# A nanobody against a PilZ domain-containing protein

The target was a PilZ domain-containing protein from Gammaproteobacteria, possibly one domain of a longer chain. The site was a largely hydrophobic surface of β-strands, bordered by loops and part of a helix. All structures and effects on binding were computed by a predictive model, and none was measured.

Target sequence: MPASTNGLAVQERRKLERHHVSSSLEVFDLDTGEFLGRVVDLHTEGLMLLSERPIELYRGYTLQVNLPMIFDGMREILLDARSLWHRESLAGGQYWTGLHFTHLPDASRRCIERMVGSA

Starting nanobody: QVQLVETGGGLVQPGGSLRLSCTASGFTVSSYFMNWVRQAPGKGLEWLSGIIKIFGTTYYADSVKGRFTISRDNAKNTLYLQMNSLQPDDTAVYFCARMSFAPGADPHEYWGQGTQVTVSS

Predicted structure:
């Protein structure tokens, strides 16, 4: 049954559904476009990634953190961070990486504060 | 005391489905990074899926994406793994785990005892 009168609305719903379903808290290196990993913990001062390869330590990054929905008016968060440590997971083939924020634009800071809640 | 108890394993034919449950006590599942991990015969541990506190965001290993769905029921303090389109190489002991690696500290891991899933004709 074609939904011709709602074609645009259907496409927009599919886009939102695909974005919502595919939207994990994915992290990209903004300078290279490389996918780095997914957020598994978030603090006002930093974040932890889960990745399938070790992340180079003691290096500065400009990061794009994609949000699973529009939150605080944003679909993504931009920030600078430096990798401080990583560990291979006990399951193997995966790595935890801790990053400290080195520059957090005002909009990103407010968004992160709302995401971590009253803590 | 933190406890995790898995149930729902069993024998299933290829193409079949199972839902695993992991009932937690001593903590609230929605407040932690909760995971499903499996160990096939003669193999190491394989991480499958996780669900985190922030937005209840879910993650999946490529090997199970599209076939497995992690979820939780906060009222029952229970983590679930819905497994569809099961194949013989999904045969394994399945564990739920509260796995976290705190920065600068030893990992704090709590594991259930596991439940056997066998996919066989």
């Amino acid at each position: 049954m074609p939904a011709s009168t709602n074609g645009l609305a259907v496409q927009e719903r599919r886009k939102l559904e695909r974005h919502h379903v595919s939207s994990s808290l994915e992290v990209f290196d903004l300078d290279t476009g490389e996918f780095l990993g997914r957020v598994v913990d978030l603090h006002t001062e930093g974040l932890m990634l889960l990745s399938e390869r070790p992340i180079e330590l003691y290096r500065g990054y400009t990061l794009q953190v994609n949000l699973p929905m529009i939150f605080d008016g944003m679909r993504e968060i931009l920030l600078d961070a430096r990798s401080l440590w990583h560990r291979e997971s006990l399951a193997g083939g995966q790595y935890w990486t801790g990053l400290h924020f080195t520059h957090l634009p005002d909009a990103s800071r407010r968004c992160i504060e709302r995401m971590v809640g009253s803590a | 005391q933190v406890q995790l108890v898995e149930t729902g394993g069993g024998l299933v034919q290829p193409g079949g489905s199972l839902r695993l449950s992991c009932t937690a006590s001593g903590f609230t599942v929605s407040s932690y990074f909760m995971n499903w991990v499996r160990q096939a015969p003669g193999k190491g541990l394989e991480w499958l899926s996780g669900i985190i506190k922030i937005f209840g965001t879910t993650y999946y290993a490529d090997s199970v994406k599209g076939r497995f769905t992690i979820s939780r029921d906060n009222a029952k303090n229970t983590l679930y793994l819905q497994m569809n389109s099961l194949q013989p190489d999904d045969t394994a002991v399945y564990f739920c785990a509260r796995m976290s690696f705190a920065p600068g500290a030893d990992p704090h891991e709590y594991w259930g005892q596991g439940t056997q899933v066998t996919v066989s004709s």

Numbering runs sequentially along each chain, without an antibody scheme. Mutations were made only in the nanobody, mainly in its binding loops (CDR1 to CDR3). Each design was built on the best so far, the current lead, which at first was the starting nanobody.

## F55N, T57V and Y59F

In CDR2, F55 lay among target L25, P68, M69, F71 and M115, T57 touched target S24, and Y59 hydrogen-bonded to the target's V39 backbone. Predicted affinity was far lower after these mutations, and no reliable complex emerged. Placing polar asparagine in a hydrophobic cluster was a plausible cause, though it was not tested alone.

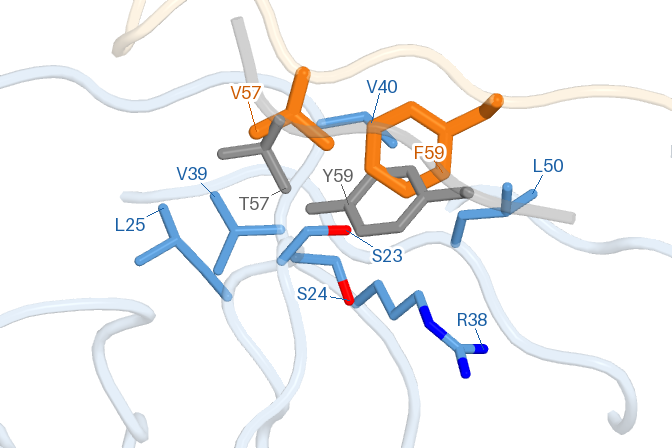
Y59F and T57V near target S24, R38 and V39, with old side chains gray, new ones orange and target residues blue. These views use one predicted model apiece and draw its polar contacts as dashes; a bond that most other predictions lack is treated as absent in the text.

## S100M

S100, in CDR3, had no lasting contact with the target. Methionine left predicted binding essentially unchanged, and was not kept. The nanobody shifted, but M100 found no partner either, suggesting that this side chain contributed little to the interface.

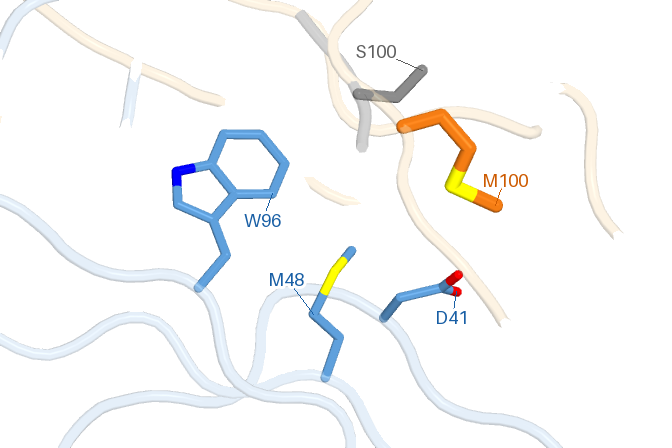
S100M with target D41, M48 and W96.

## F33L, I52M and Y59F

F33 in CDR1 rested on target V40 and W96, while I52 and Y59 also touched V40. Predicted affinity stayed about the same, so the current lead stood. L33 and M52 both reached target V40 and D41, and F59 lay along target R38 to V40 without the hydrogen bond. Nonpolar replacements apparently preserved enough packing.

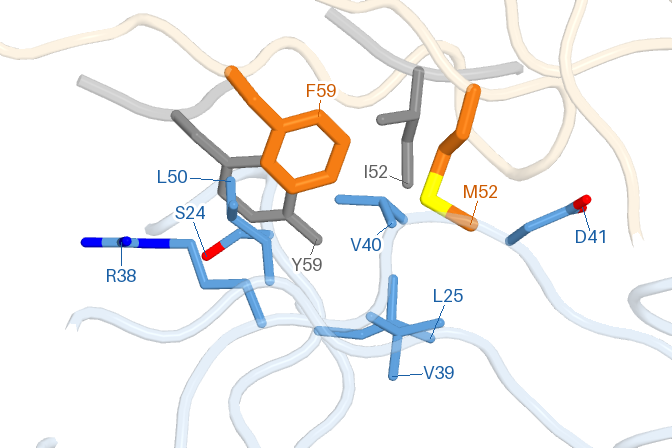
Y59F and I52M beside target R38, V39, V40 and D41.

## M99V, F101H and D106G

In CDR3, M99 grazed target W96, F101 grazed target M48 and W85, and D106 had no regular partner. The mutations brought a large predicted gain, and this design became the current lead.

V99 packed against target L90 and W96, H101 hydrogen-bonded to target D41 and, through its backbone, H43, and G106 brushed target W85. The nanobody's P107 also settled on target W96. Smaller residues at 99 and 106 may have let the loop sit closer, but no single mutation could be credited.

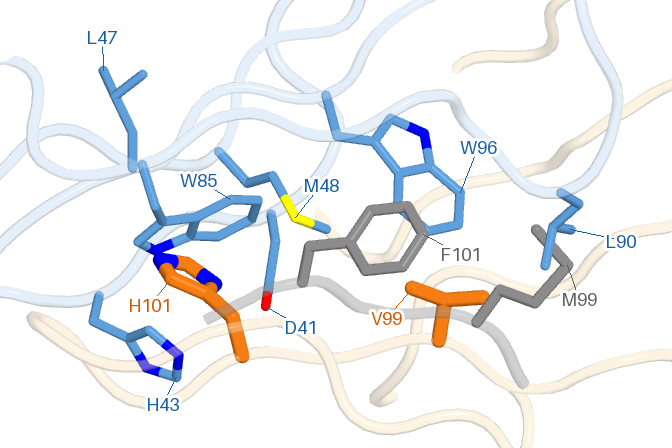
F101H and M99V near target D41, H43 and W96, with the old binder laid onto the new pose.

## Y59I, G106N and P107V

Y59 now hydrogen-bonded to the target backbone at S24 and V39, G106 skimmed target W85, and P107 lay against target W85, R87 and W96. Predicted binding was sharply reduced. V107 kept proline's partners, but I59 made only glancing contacts and N106 none that persisted. Losing the aromatic ring at 59, or altering CDR3's backbone preferences, may have been responsible.

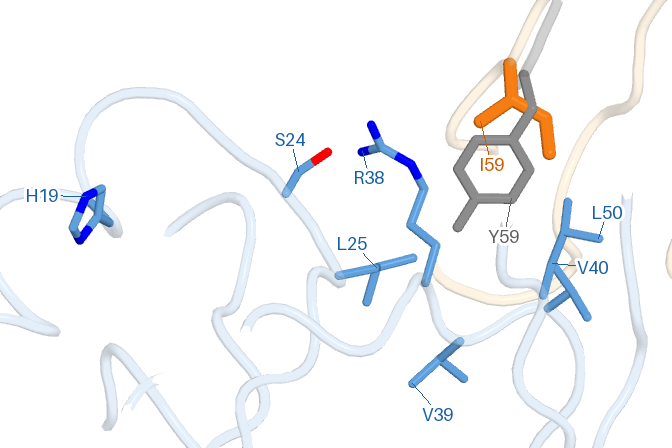
Y59I beside target S24, R38, V39 and V40.

## F33Y, T58N and Y59M

F33 touched target V40 and W96, Y59 packed against target S24, R38 and V40, and T58 had no stable contact. A large predicted loss followed, with no dependable pose. Changing two aromatic residues around target V40 may have disturbed the fit.

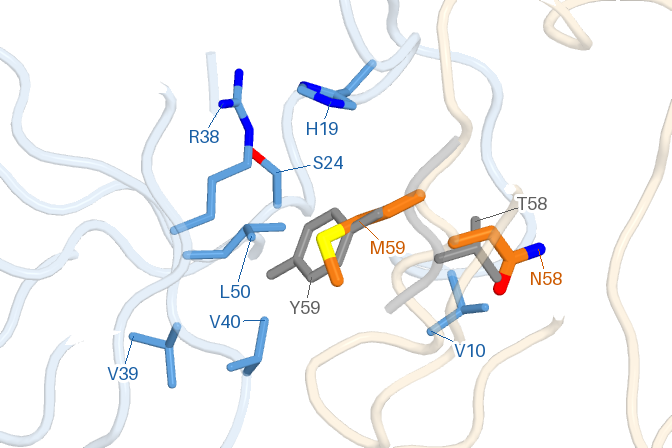
Y59M and T58N near target S24, R38 and V40, with the variant laid onto the earlier pose.

## V99I, A105S and E109D

V99 contacted target L90 and W96, the A105 backbone hydrogen-bonded to target W85, and E109 formed a salt bridge with target R87 while touching L90. Predicted affinity fell steeply. D109 kept the salt bridge, but neither it nor I99 reached target L90, and S105 lost the backbone bond. CDR3 seemed sensitive even to conservative changes in shape.

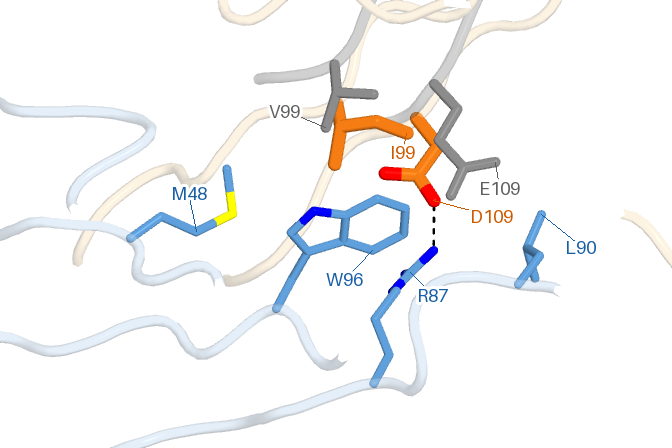
V99I and E109D with target M48, R87, L90 and W96.

## K53F, G56I and T57Y

Within CDR2, K53 touched target A119, T57 touched target S24, and G56 had no consistent partner. Predicted binding was greatly reduced, and the nanobody could not be placed with confidence. The bulky side chains may have crowded the loop, or its turn may have needed glycine.

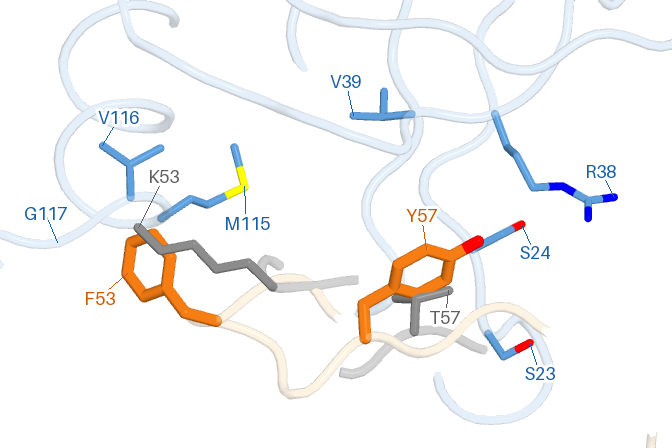
T57Y and K53F near target S23, S24 and M115.

## N35M

N35, in CDR1, lay against target L90. With methionine there, predicted affinity was higher, and the design became the current lead. M35 reached target W96, while the framework's L45 packed against target L90 and formed a backbone hydrogen bond with target G92. A longer, nonpolar side chain probably suited the tryptophan ring better than an amide.

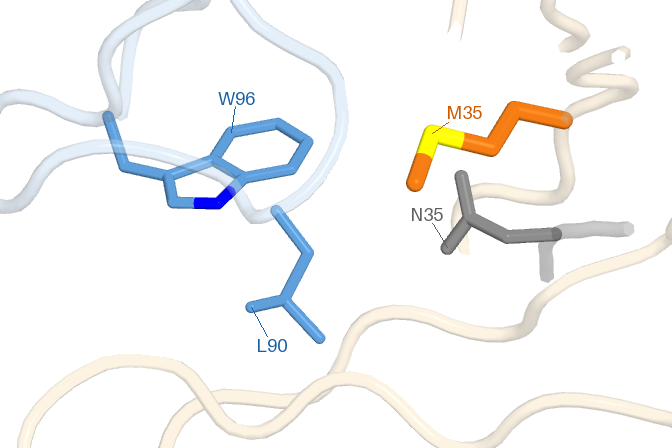
N35M with target L90 and W96.

## K53P, H101F and A102S

In the current lead, K53 touched target A119, H101 rested on target M48 and W85 without its earlier hydrogen bonds, and A102 had no steady partner. The result was a predicted loss. F101 spread across target V40, D41, M48 and W96, but P53 only grazed target A119 and I52 left target V39. Proline may have distorted CDR2, although its effect was not isolated.

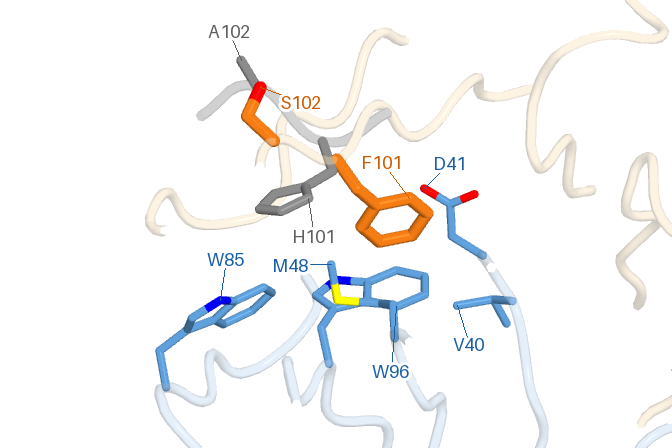
H101F and A102S near target D41, M48, W85 and W96.

## F33Y

F33 still sat against target V40 and W96. Adding a hydroxyl was enough to make predicted affinity far lower. Y33 kept both partners, but L45 lost its bond to target G92 and F55 parted from target L25. The polar group may have fitted poorly in these nonpolar surroundings and displaced the nanobody.

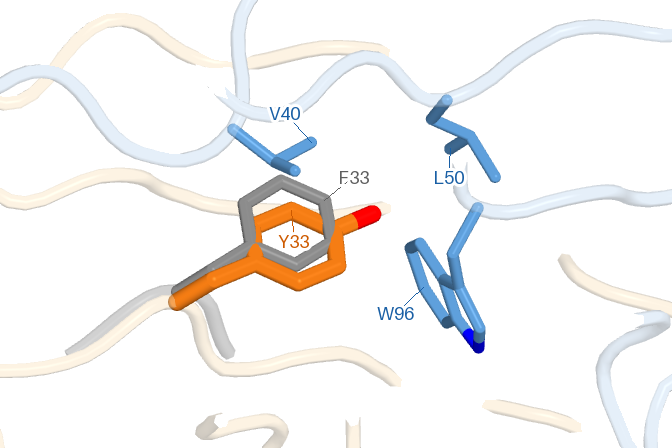
F33Y with target V40, L50 and W96.

## F55G, T57I and A105S

F55 occupied the hydrophobic cluster around target F71, T57 touched target S24, and the A105 backbone now bonded to target R87. These mutations produced a large predicted loss. I57 reached target L25 and P68, but G55 made no lasting contact and S105 merely brushed target W85. Removing the phenyl ring probably contributed, since the nanobody's I52 and I54 also lost packing.

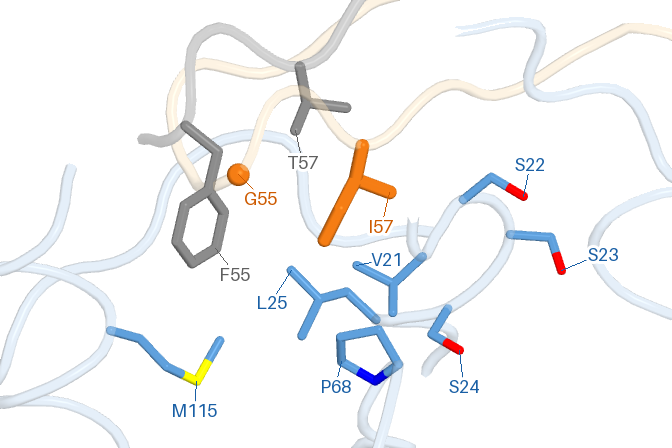
F55G and T57I near target L25, P68 and M115.

## F33R, Y59H and A105V

F33 packed against target V40 and W96, Y59 bonded to the target's V39 backbone, and A105 bonded to target R87. Predicted binding dropped greatly, leaving no well-defined complex. Burying arginine's charge against nonpolar residues was one likely cost.

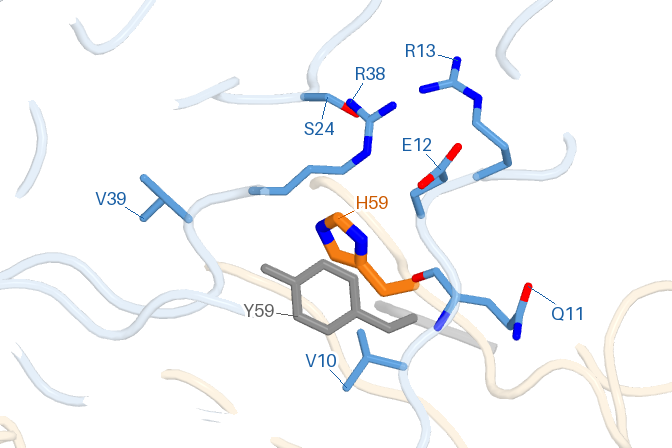
Y59H near target S24, R38 and V39.

## T57Y, Y59L and H101L

T57 met target S24, Y59 met target R38 and V39, and H101 met target M48 and W85. This design had much lower predicted affinity, and its pose was too uncertain for contacts to explain why. Like earlier designs with large losses, it put tyrosine at 57 and removed the ring at 59.

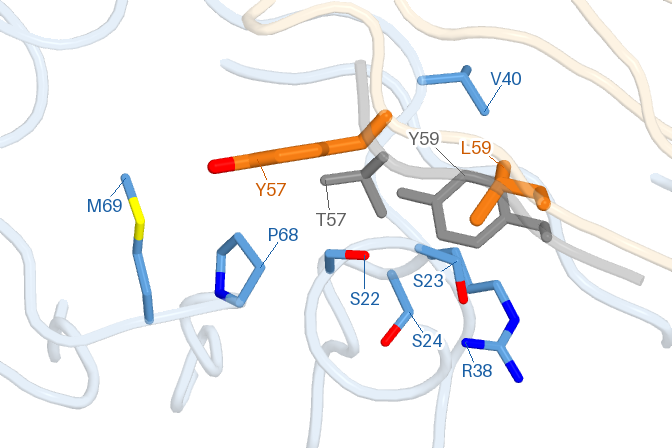
T57Y and Y59L near target S24, R38 and V40.

## K53P, P107A and E109I

K53 touched target A119, P107 nestled among target M48, W85, R87 and W96, and E109 hydrogen-bonded to target S89, W96 and the L90 backbone. The predicted loss was large. A107 gained a backbone bond to target R87, but both it and I109 packed only against target W96. Thinner packing and the loss of glutamate's hydrogen bonds probably added to any cost of P53.

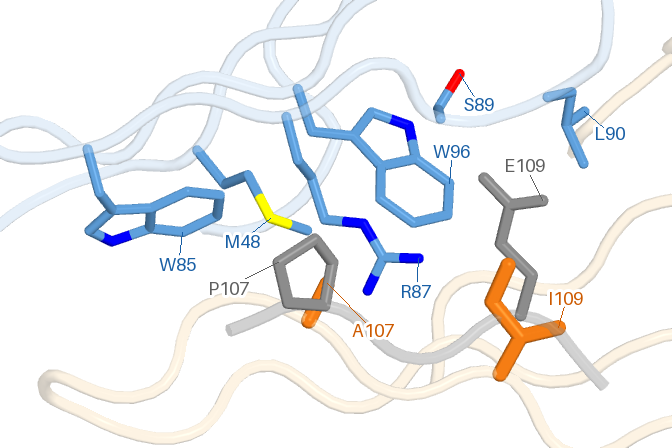
P107A and E109I with target W85, R87, S89 and W96.

## T57I

T57 rested on target S24. With isoleucine, predicted binding was about unchanged, and the current lead was retained. I57 added contacts with target L25 and P68, but F55 lost target L25 and I52 lost target V39. The new packing seemed to come at its neighbours' expense.

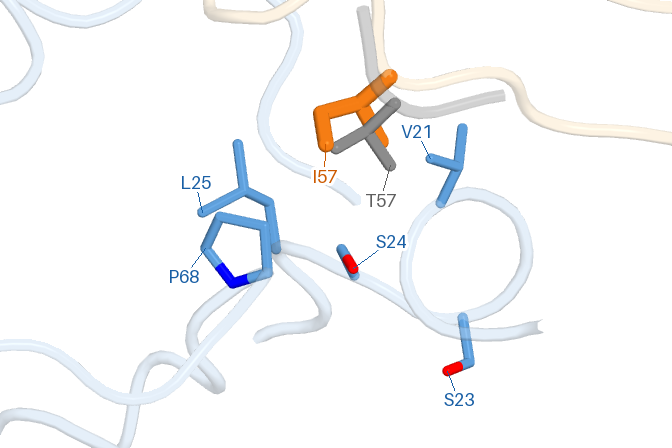
T57I beside target S24, L25 and P68.

## I52T, K53P and E109I

I52 packed against target L25, V39 and V40, K53 touched target A119, and E109 bonded to target S89, L90 and W96. Predicted affinity was far lower, and no trustworthy pose was found. Threonine may have weakened a hydrophobic contact, while isoleucine could not supply glutamate's hydrogen bonds.

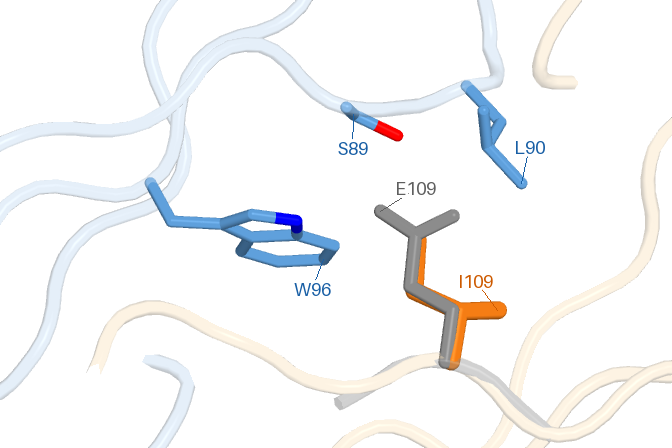
E109I near target S89, L90 and W96, with the variant laid onto the earlier pose.

## H101F, P103L and G104F

H101 lay on target M48 and W85, whereas P103 and G104 made no persistent contact. Predicted binding improved, making this design the current lead.

F101 covered target V40, D41, M48 and W96. L103 packed against target E45, G46, L84 and H100 and formed a backbone bond to target W85, while F104 also reached target L84 and H100. Because H101F had earlier been part of a predicted loss, the added surface at 103 and 104 was a plausible source of the gain, though no design separated the mutations.

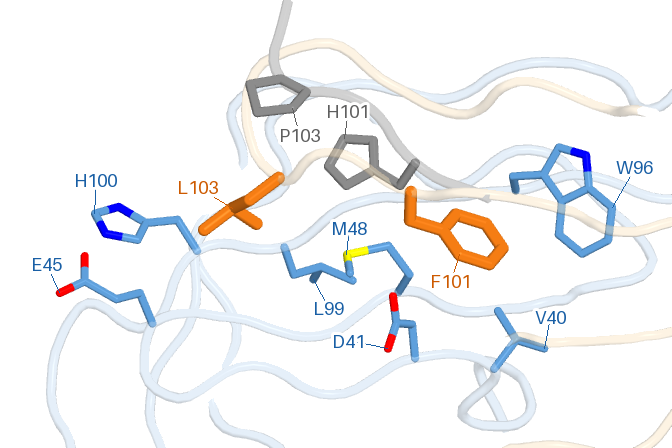
H101F and P103L with target V40, E45, M48, W96 and H100.

## The resulting nanobody

That last design was the best overall, with a confidently modelled interface and far higher predicted affinity than the start. It carried N35M, M99V, P103L, G104F and D106G, while position 101 had returned to phenylalanine.

Final sequence: QVQLVETGGGLVQPGGSLRLSCTASGFTVSSYFMMWVRQAPGKGLEWLSGIIKIFGTTYYADSVKGRFTISRDNAKNTLYLQMNSLQPDDTAVYFCARVSFALFAGPHEYWGQGTQVTVSS

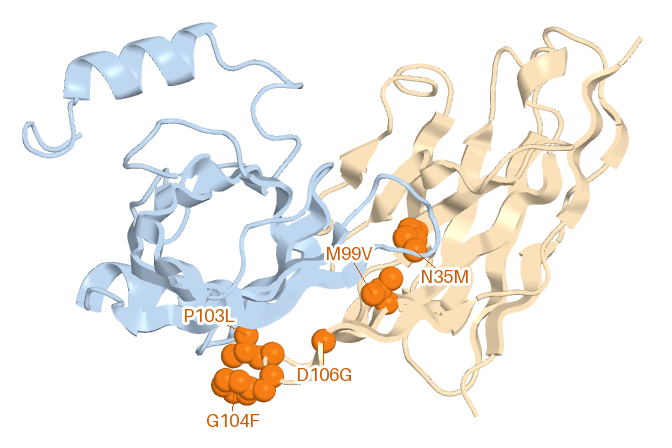
The whole final complex, with the target pale blue, the binder pale orange and side chains that differ from the start as orange spheres.

## What the target wanted from a binder

The predictions favored broad hydrophobic coverage of the strands. At the centre, the nanobody's F33, M35, V99, F101 and P107 gathered around target W96. On one flank, nonpolar I52 and I54 and aromatic F55 covered the region around target L25 and M115. On another, large nonpolar residues at 103 and 104 reached target L84 and H100. Also favored were an aromatic ring at 59 beside target R38 and V39, glycine at 106, and glutamate at 109 to hydrogen-bond near target S89. Nanobody positions 57 and 100 accepted isoleucine and methionine, respectively, without predicted benefit.

The clearest thing to avoid was a hydroxyl on the nanobody's F33. On the less direct evidence of combined mutations, the predictions also disfavored small or polar residues at 55, nonaromatic residues at 59, proline at 53, tyrosine at 57, and replacement of A105, P107 or E109.